The target is cytochrome c from Alphaproteobacteria: MLKLHLRTVPVGASLLCAAIAQAQPAAPAPENAPFEVEQVFAGTCGFCHSDGGRAAGKGPQLMNSPRDDDFLRNRIKLGKQGAMPAFDGAFTDAQIDLIVKYIRALKPREG

The starting minibinder is: DLFEYVFRRIDSEKLTERNVERMERTIRRDYAGAPYAPVMLRFIRDVLEFREQGGSPDDDDDDQ

Co-folded model of the target and the binder:
């Protein structure tokens, strides 16, 4: 005989804690996400430019590239038909400049 | 991974219109949220067109 003189049964258990509306249009794209160039490079360029660009793979080694910066910018932007995708719709010019800076800063890994 | 999927297939198969259509459906279904899916959709069509024109991926390696 439990005496609960609490009319604890709010019959309208309609107070669902509708948790904060998680109307996620697939997660809010982080509008201020930093352009983390190393991770972006690994997820895009690194499939062909191995070891973070330090070694060749399907594409040439980028560390110590003999090409000038204008060549590198244009190749990233326009690609090479049949071989390398064009990224001009995916990266801004500023982001392409960050990728070129990353390439120029490449050094051999230290043991 | 989207890039791995695409590059493995274009390197290991002769591209045809049918193969490309299958790849496009796969990308739109299985990689819909991937950030570079439009880049890849455009690229596989460019590769097909380039090869149908008689282009060879190794023709101009010296210009890289």
């Amino acid at each position: 005989m439990l005496k609960l003189h609490l009319r604890t049964v709010p019959v309208g258990a309609s107070l669902l804690c509708a948790a904060i509306a998680q109307a996620q249009p697939a997660a809010p794209a982080p509008e201020n996400a930093p352009f983390e160039v190393e991770q972006v490079f690994a997820g895009t360029c690194g499939f062909c430019h191995s070891d973070g660009g330090r070694a060749a793979g399907k594409g040439p080694q980028l560390m110590n590239s003999p090409r000038d910066d204008d060549f590198l910018r244009n190749r990233i932007k326009l690609g090479k038909q049949g071989a390398m995708p064009a990224f001009d719709g995916a990266f801004t010019d500023a982001q392409i400049d960050l990728i070129v800076k990353y390439i120029r800063a490449l050094k051999p890994r230290e043991g | 991974d989207l890039f791995e999927y695409v590059f493995r297939r274009i390197d290991s198969e002769k591209l045809t219109e049918r193969n490309v259509e299958r790849m496009e459906r796969t990308i739109r279904r299985d990689y819909a949220g991937a950030p570079y899916a439009p880049v890849m959709l455009r690229f596989i069509r460019d590769v097909l067109e380039f090869r149908e024109q008689g282009g060879s991926p190794d023709d101009d390696d010296d210009d890289q």

All structures and binding changes here come from computational predictions, not measurements.

## Mutant 1: D1S, D61R

Binder D1 rests on target F47, and D61 in helix 4 forms a salt bridge with target K80. The predicted binding outlook for these swaps is positive, making this mutant the incumbent. Neither new residue holds a steady contact, but binder D62 takes over the bridge, and binder R42 gains a hydrogen bond to the backbone of target A86. That rearrangement may explain the gain.

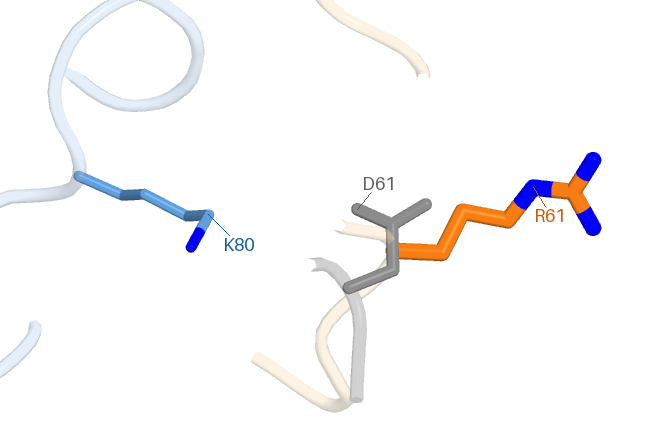
D61R near target K80, with the old side chain gray, the new one orange and target residues blue. These views use one predicted model apiece and draw its polar contacts as dashes; the discussion ignores those that don't recur across predictions.

## Mutant 2: F3Y, D46N

In helix 1, binder F3 lies against target T44, F47 and F87. In helix 3, D46 touches target Q81 and hydrogen-bonds to the target's G82 backbone. The pair appears to impair predicted binding. Y3 keeps the same partners, but N46 disengages, and the salt bridges to target D88 and K80 disappear. The lost polar contacts are a plausible cause, though a hydroxyl in a greasy patch could also be costly.

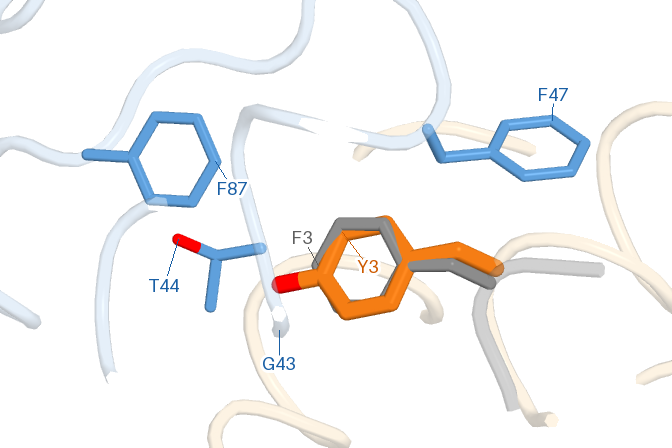
F3Y beside target G43, T44, F47 and F87.

## Mutant 3: F43H, V47T, D60A

On helix 3, binder F43 covers target A83, M84 and P85, and binder V47 meets target G82. Binder D60 has no steady contact in the incumbent. Per the model, binding moves upward, and all three swaps carry forward.

H43 and T47 keep their predecessors' partners, while A60 settles against target G82 and A83. Binder D46 trades its earlier contacts for a backbone hydrogen bond with target Q81, and the bond to target A86 goes. Smaller or more polar side chains may suit this loop's exposed backbone, but no swap is isolated.

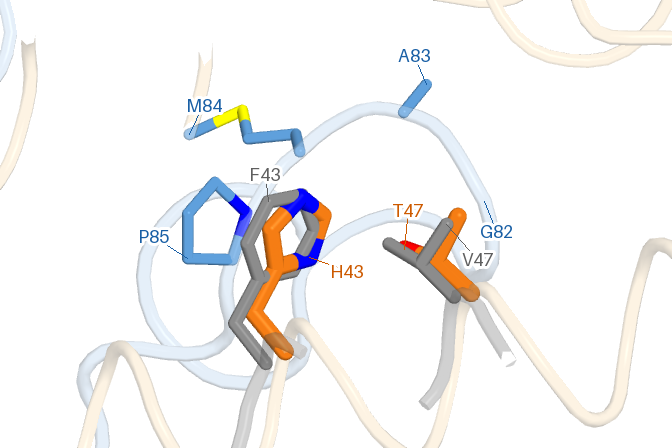
F43H and V47T along target G82, A83, M84 and P85.

## Mutant 4: F50Y, D62A

Binder F50 in helix 3 sits against target Q81 and G82, while binder D62 now lacks a steady partner. The computed outlook is favorable, so this becomes the incumbent. Y50 keeps both contacts, A62 stays free, and binder A60 leaves target A83. Tyrosine may suit this polar edge, although no new contact explains the gain.

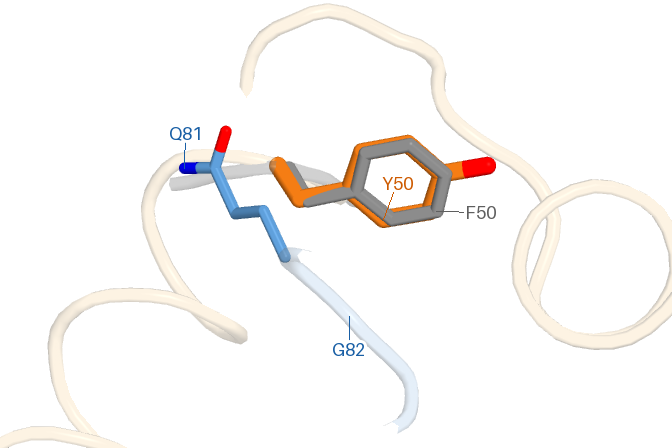
F50Y next to target Q81 and G82.

## Mutant 5: R8V, A34D, M40L

Of these binder residues, only M40 in helix 3 engages the target, at P85. The trio appears to improve modelled binding and joins the incumbent. L40 only grazes that proline, and V8 and D34 make no lasting contact. The interface offers no clear explanation, so the benefit may lie within the binder's own fold.

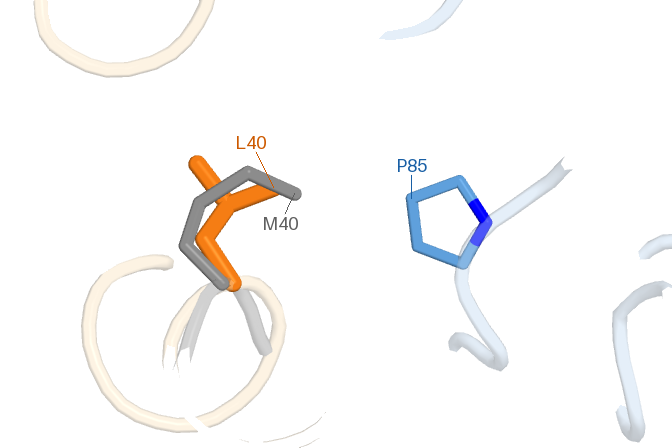
M40L near target P85.

## Mutant 6: A32P, Y36L, D59E

Binder Y36, early in helix 3, nestles against target T44, A90 and F91. Binder D59 brushes target K80, and binder A32 has no partner. Per the model, binding falls below the incumbent's. L36 keeps target T44 and picks up F87 but loses A90 and F91, while contacts at the other two sites are unchanged. Leucine probably lacks the ring's reach.

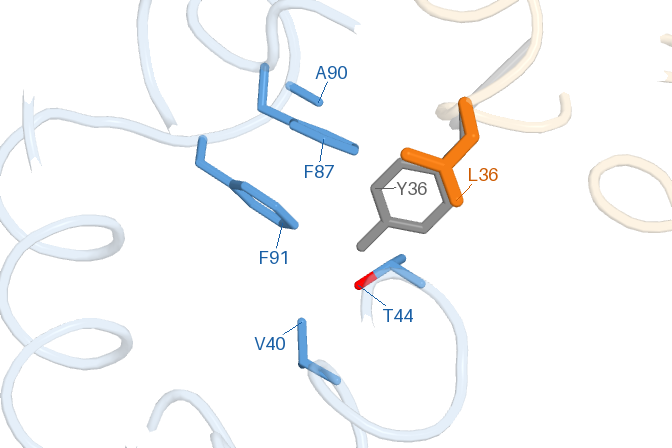
Y36L among target V40, T44, F87, A90 and F91.

## Mutant 7: F3M, Y36L

Both binder rings touch target T44, with F3 also on target F47 and F87, and Y36 on target A90 and F91. The predicted outlook is about neutral, and the incumbent stays. M3 retains only target F47, L36 meets target T44 and F87, and binder L40 closes onto target P85. Repacking may offset the lost ring contacts.

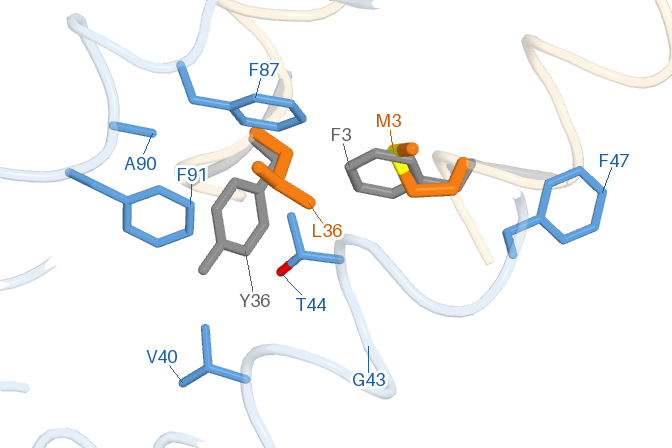
Y36L and F3M with target T44, F47, F87, A90 and F91.

## Mutant 8: F3M, I10L, Y36L

The same two rings around target T44 are replaced, along with binder I10, a helix 1 residue without a target partner. Together the swaps appear to leave predicted binding about level, so none is kept. M3 only skims target G43, T44 and F47, binder L36 and L40 behave as in mutant 7, and L10 stays uninvolved. The contacts don't explain this tolerance.

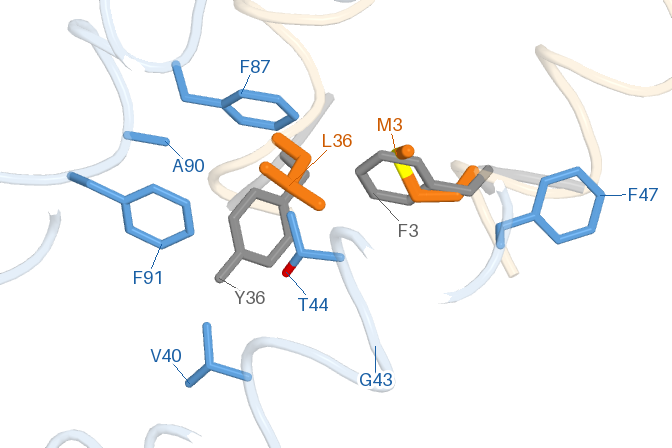
Y36L and F3M facing target G43, T44, F47, F87, A90 and F91.

## Mutant 9: S12T, V20A, Y36L

Binder S12 and V20, in helices 1 and 2, make no steady contact, whereas Y36 spans target T44, A90 and F91. Modelled binding moves downward. L36 again shifts to target T44 and F87, and the other two remain unengaged. The missing ring may be responsible, or the smaller A20 may loosen the binder's fold.

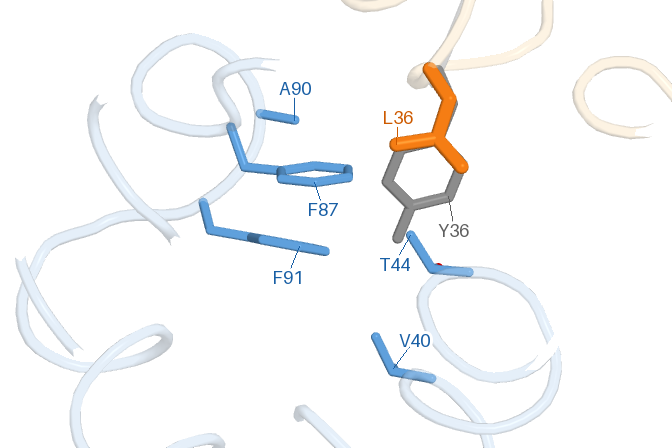
Y36L beside target T44, F87, A90 and F91.

## Mutant 10: Y36L, E49A

Here the swap of binder Y36, which reaches target A90 and F91, comes with trimming binder E49, which grazes target Q81. The computed outlook is negative. A49 keeps that faint touch, and L36 makes its usual shift toward target F87. With so little changing at position 49, losing the tyrosine is the likelier cause.

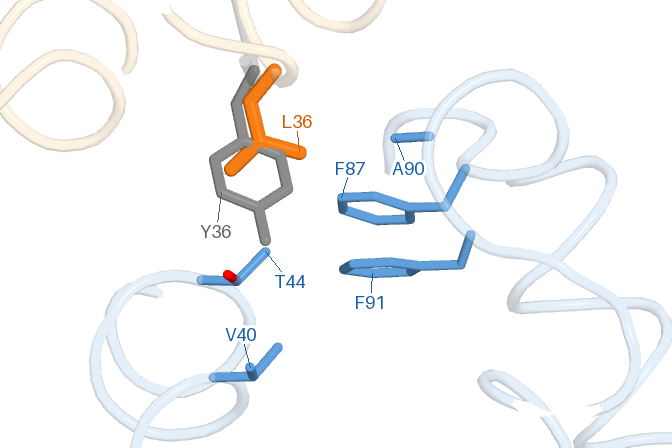
Y36L with target V40, T44, F87, A90 and F91.

## Mutant 11: A60P, R61P

Binder A60 touches target G82 and makes a backbone hydrogen bond to target K80, while binder R61 skims target K58 and A83. The prolines appear to weaken predicted binding. Binder P60 loses both contacts, and P61 makes only glancing ones. Proline has no amide hydrogen and restricts the backbone, so two in a row probably distort helix 4.

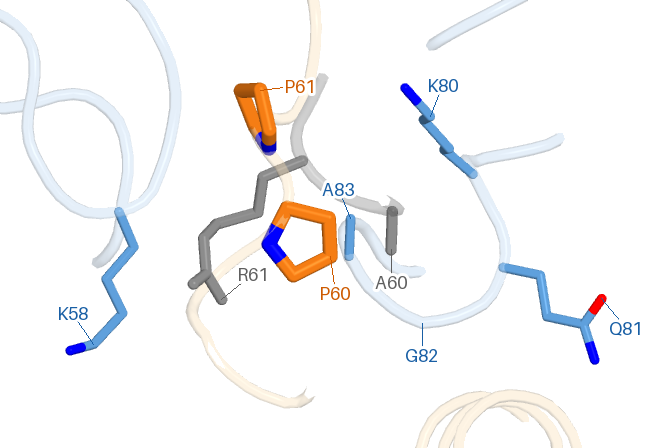
A60P and R61P near target K58, K80, Q81, G82 and A83.

## Mutant 12: Y31F, Y36L

Binder Y31 is a loop residue with no steady partner, and Y36 lies on target T44, A90 and F91. By the model's estimate, binding drops. F31 stays off the target, L36 meets target T44 and F87, and binder L40 leans on target P85. That extra packing seemingly cannot make up for what the tyrosines provide.

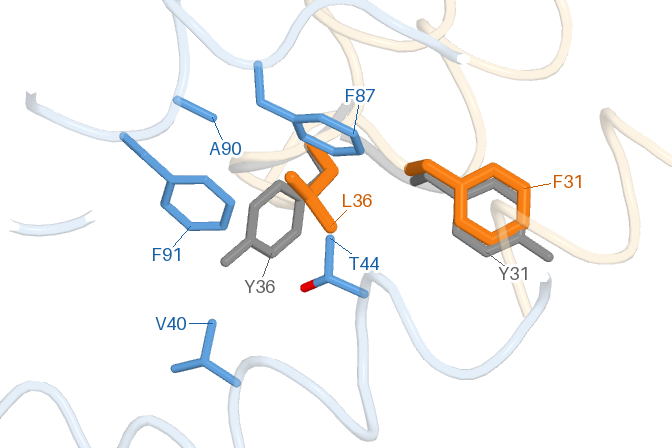
Y36L and Y31F, shown with target T44, F87, A90 and F91.

## Mutant 13: Y36F, H43M

Binder Y36 contacts target T44, A90 and F91, and binder H43 covers target A83, M84 and P85. The predicted outlook is strongly negative. F36 keeps every partner and adds target F87, but M43 holds only target P85. This points toward the loss of histidine's compact ring, though the missing tyrosine hydroxyl may matter too.

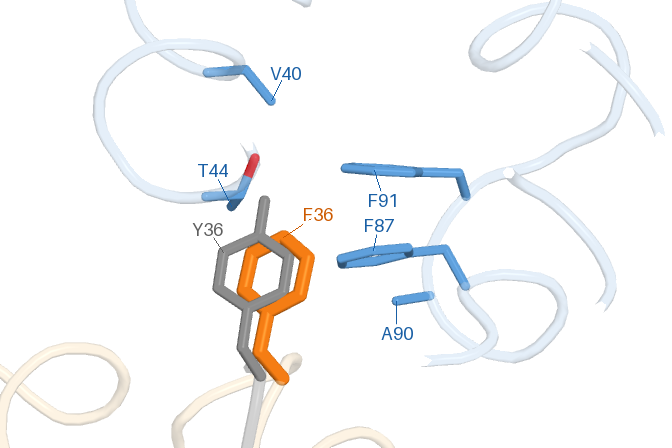
Y36F among target V40, T44, F87, A90 and F91.

## Mutant 14: F3M, S12T, S56T

Binder F3 rests on target T44, F47 and F87, while neither serine has a steady contact. These swaps appear to reduce computed binding. M3 loses target F87, and the threonines add no contacts. Thinner hydrophobic coverage may contribute, but F3M also occurs in two neutral mutants, so the threonines remain suspects.

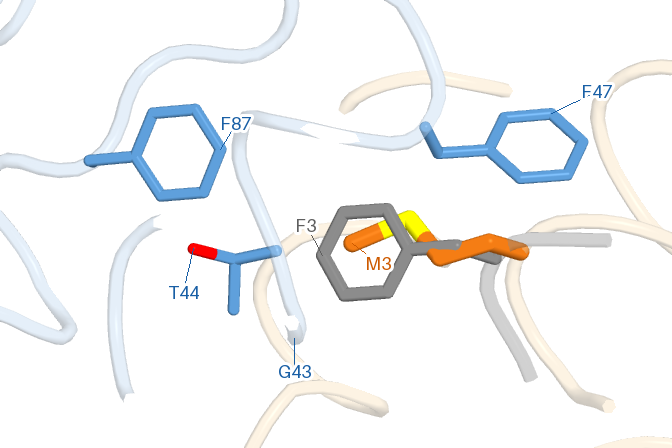
F3M beside target G43, T44, F47 and F87.

## Mutant 15: V39Y, Y50L, Q64F

Binder V39 touches target F87, binder Y50 covers target Q81 and G82, and the binder's terminal Q64 meets target P60. Per the model, binding declines.

Y39 moves to target G89 and A90, hydrogen-bonding to their backbone, and F64 adds target R75, M84 and a backbone bond to R67. However, L50 loses target G82, binder F3 leaves target F47, and the bridge to target D88 and backbone bond to target K80 both break. The added bulk probably displaces more useful contacts than it creates.

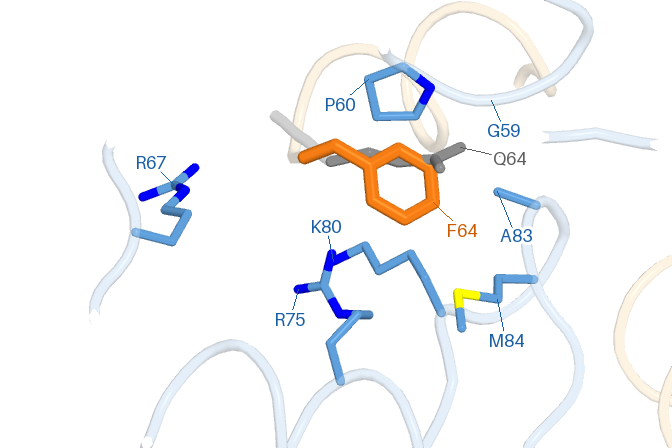
Q64F with target P60, R67, R75 and M84.

## Mutant 16: L40Y, A60S

Binder L40 lightly brushes target P85, and binder A60 engages target K80 and G82. The modelled outlook is sharply negative. Y40 presses on the proline, while S60 keeps target G82 and bonds to the backbone of target Q81 instead of K80. Binder F3 loses target F87, and binder E4 loses target F47, suggesting that the large tyrosine pushes helix 1 out of place.

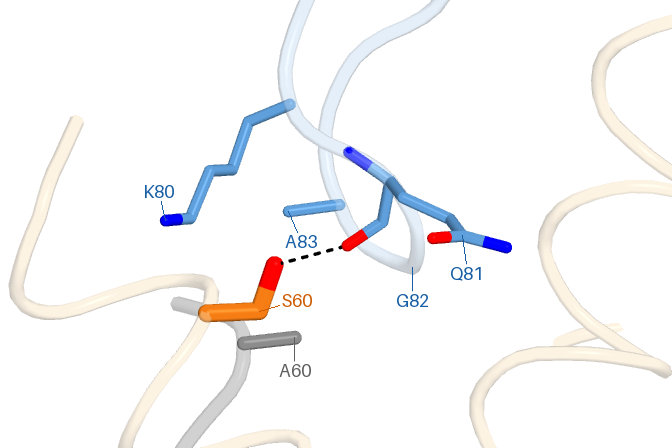
A60S along target K80, Q81, G82 and A83.

## Mutant 17: D46H, T47Y, A60Q

Binder D46 and A60 make backbone hydrogen bonds with target Q81 and K80, respectively, and binder T47 and A60 flank target G82. The swaps appear to damage predicted binding severely. The model cannot place this mutant reliably, so its contacts are unknown. Three larger side chains may simply overcrowd this stretch of loop.

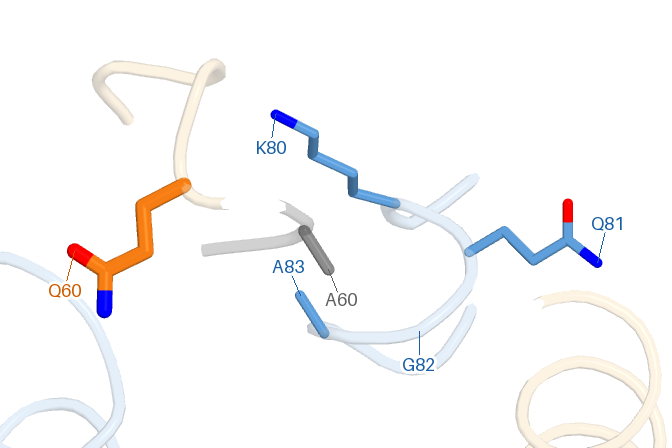
A60Q, overlaid on the earlier design's pose, near target K80, Q81, G82 and A83.

## Mutant 18: Y36I, H43W, Y50L

These are the contact rings of binder helix 3: Y36 on target T44, A90 and F91, H43 on target A83 to P85, and Y50 on target Q81 and G82. Computed binding falls far below the incumbent's. I36 reaches only target F87, W43 only target P85, and L50 hardly meets target G82. Binder D46 and T47 also let go. Despite new contacts from binder F3 and R61, helix 3 seems to lose its fit.

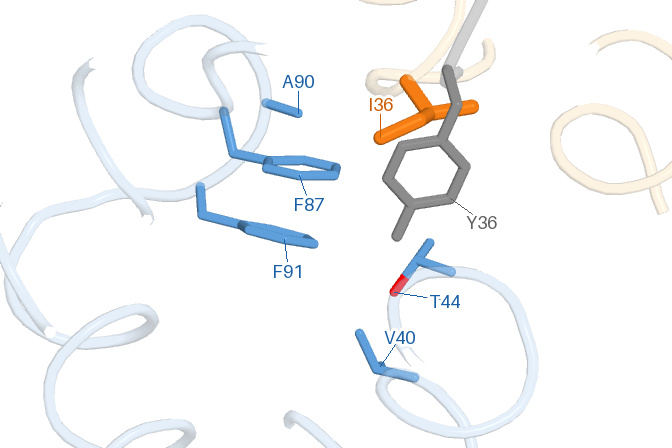
Y36I among target V40, T44, F87, A90 and F91.

## Mutant 19: Y36M, H43I

Nonaromatic side chains replace binder Y36, on target T44, A90 and F91, and binder H43, on target A83 to P85. The predicted outlook is very poor. No trustworthy bound arrangement emerges, leaving no contacts to interpret. Removing both rings plausibly deprives helix 3 of the shapes that seat it.

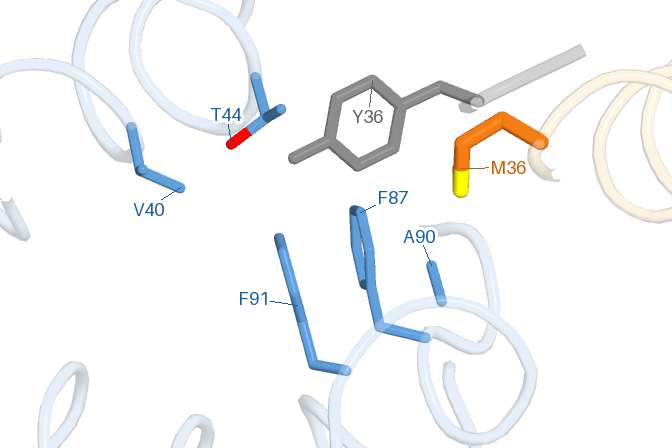
Y36M with target V40, T44, F87, A90 and F91.

## What the predictions favor

Mutant 5 is the best design overall, with predicted binding far better than the start. It carries D1S, R8V, A34D, M40L, F43H, V47T, F50Y, D60A, D61R and D62A.

Its sequence is: SLFEYVFVRIDSEKLTERNVERMERTIRRDYAGDPYAPVLLRHIRDTLEYREQGGSPDDARADQ

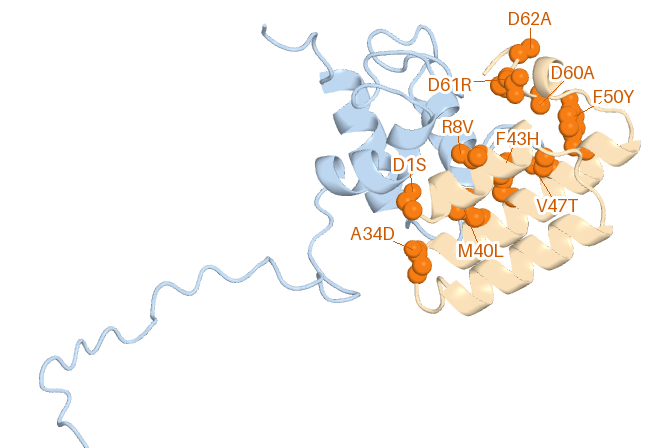
The final complex, with the target pale blue, the binder pale orange and side chains that differ from the start as orange spheres.

Every mutant combines swaps, so preferences at single positions are inferences. The predictions favor a hydrophobic patch, formed by binder F3, F7, Y36 and V39, over target T44, F47, C48, P85, F87, A90 and F91. Along the target's K80 to P85 loop, they favor a compact ring at binder H43, tyrosine at 50, and small residues at D46, T47 and A60. Complementary charges border these surfaces, with binder D11, R42 and D63 pairing with target K58, D88 and R67, respectively.

The clearest thing to avoid is replacing binder Y36 and H43 together, which costs heavily in predicted binding each time. Mutants with leucine at binder position 36 at best break even. The predictions also disfavor prolines in helix 4 and combinations that add bulk at binder positions 39, 40, 47 or 60, even when the larger side chain finds new contacts.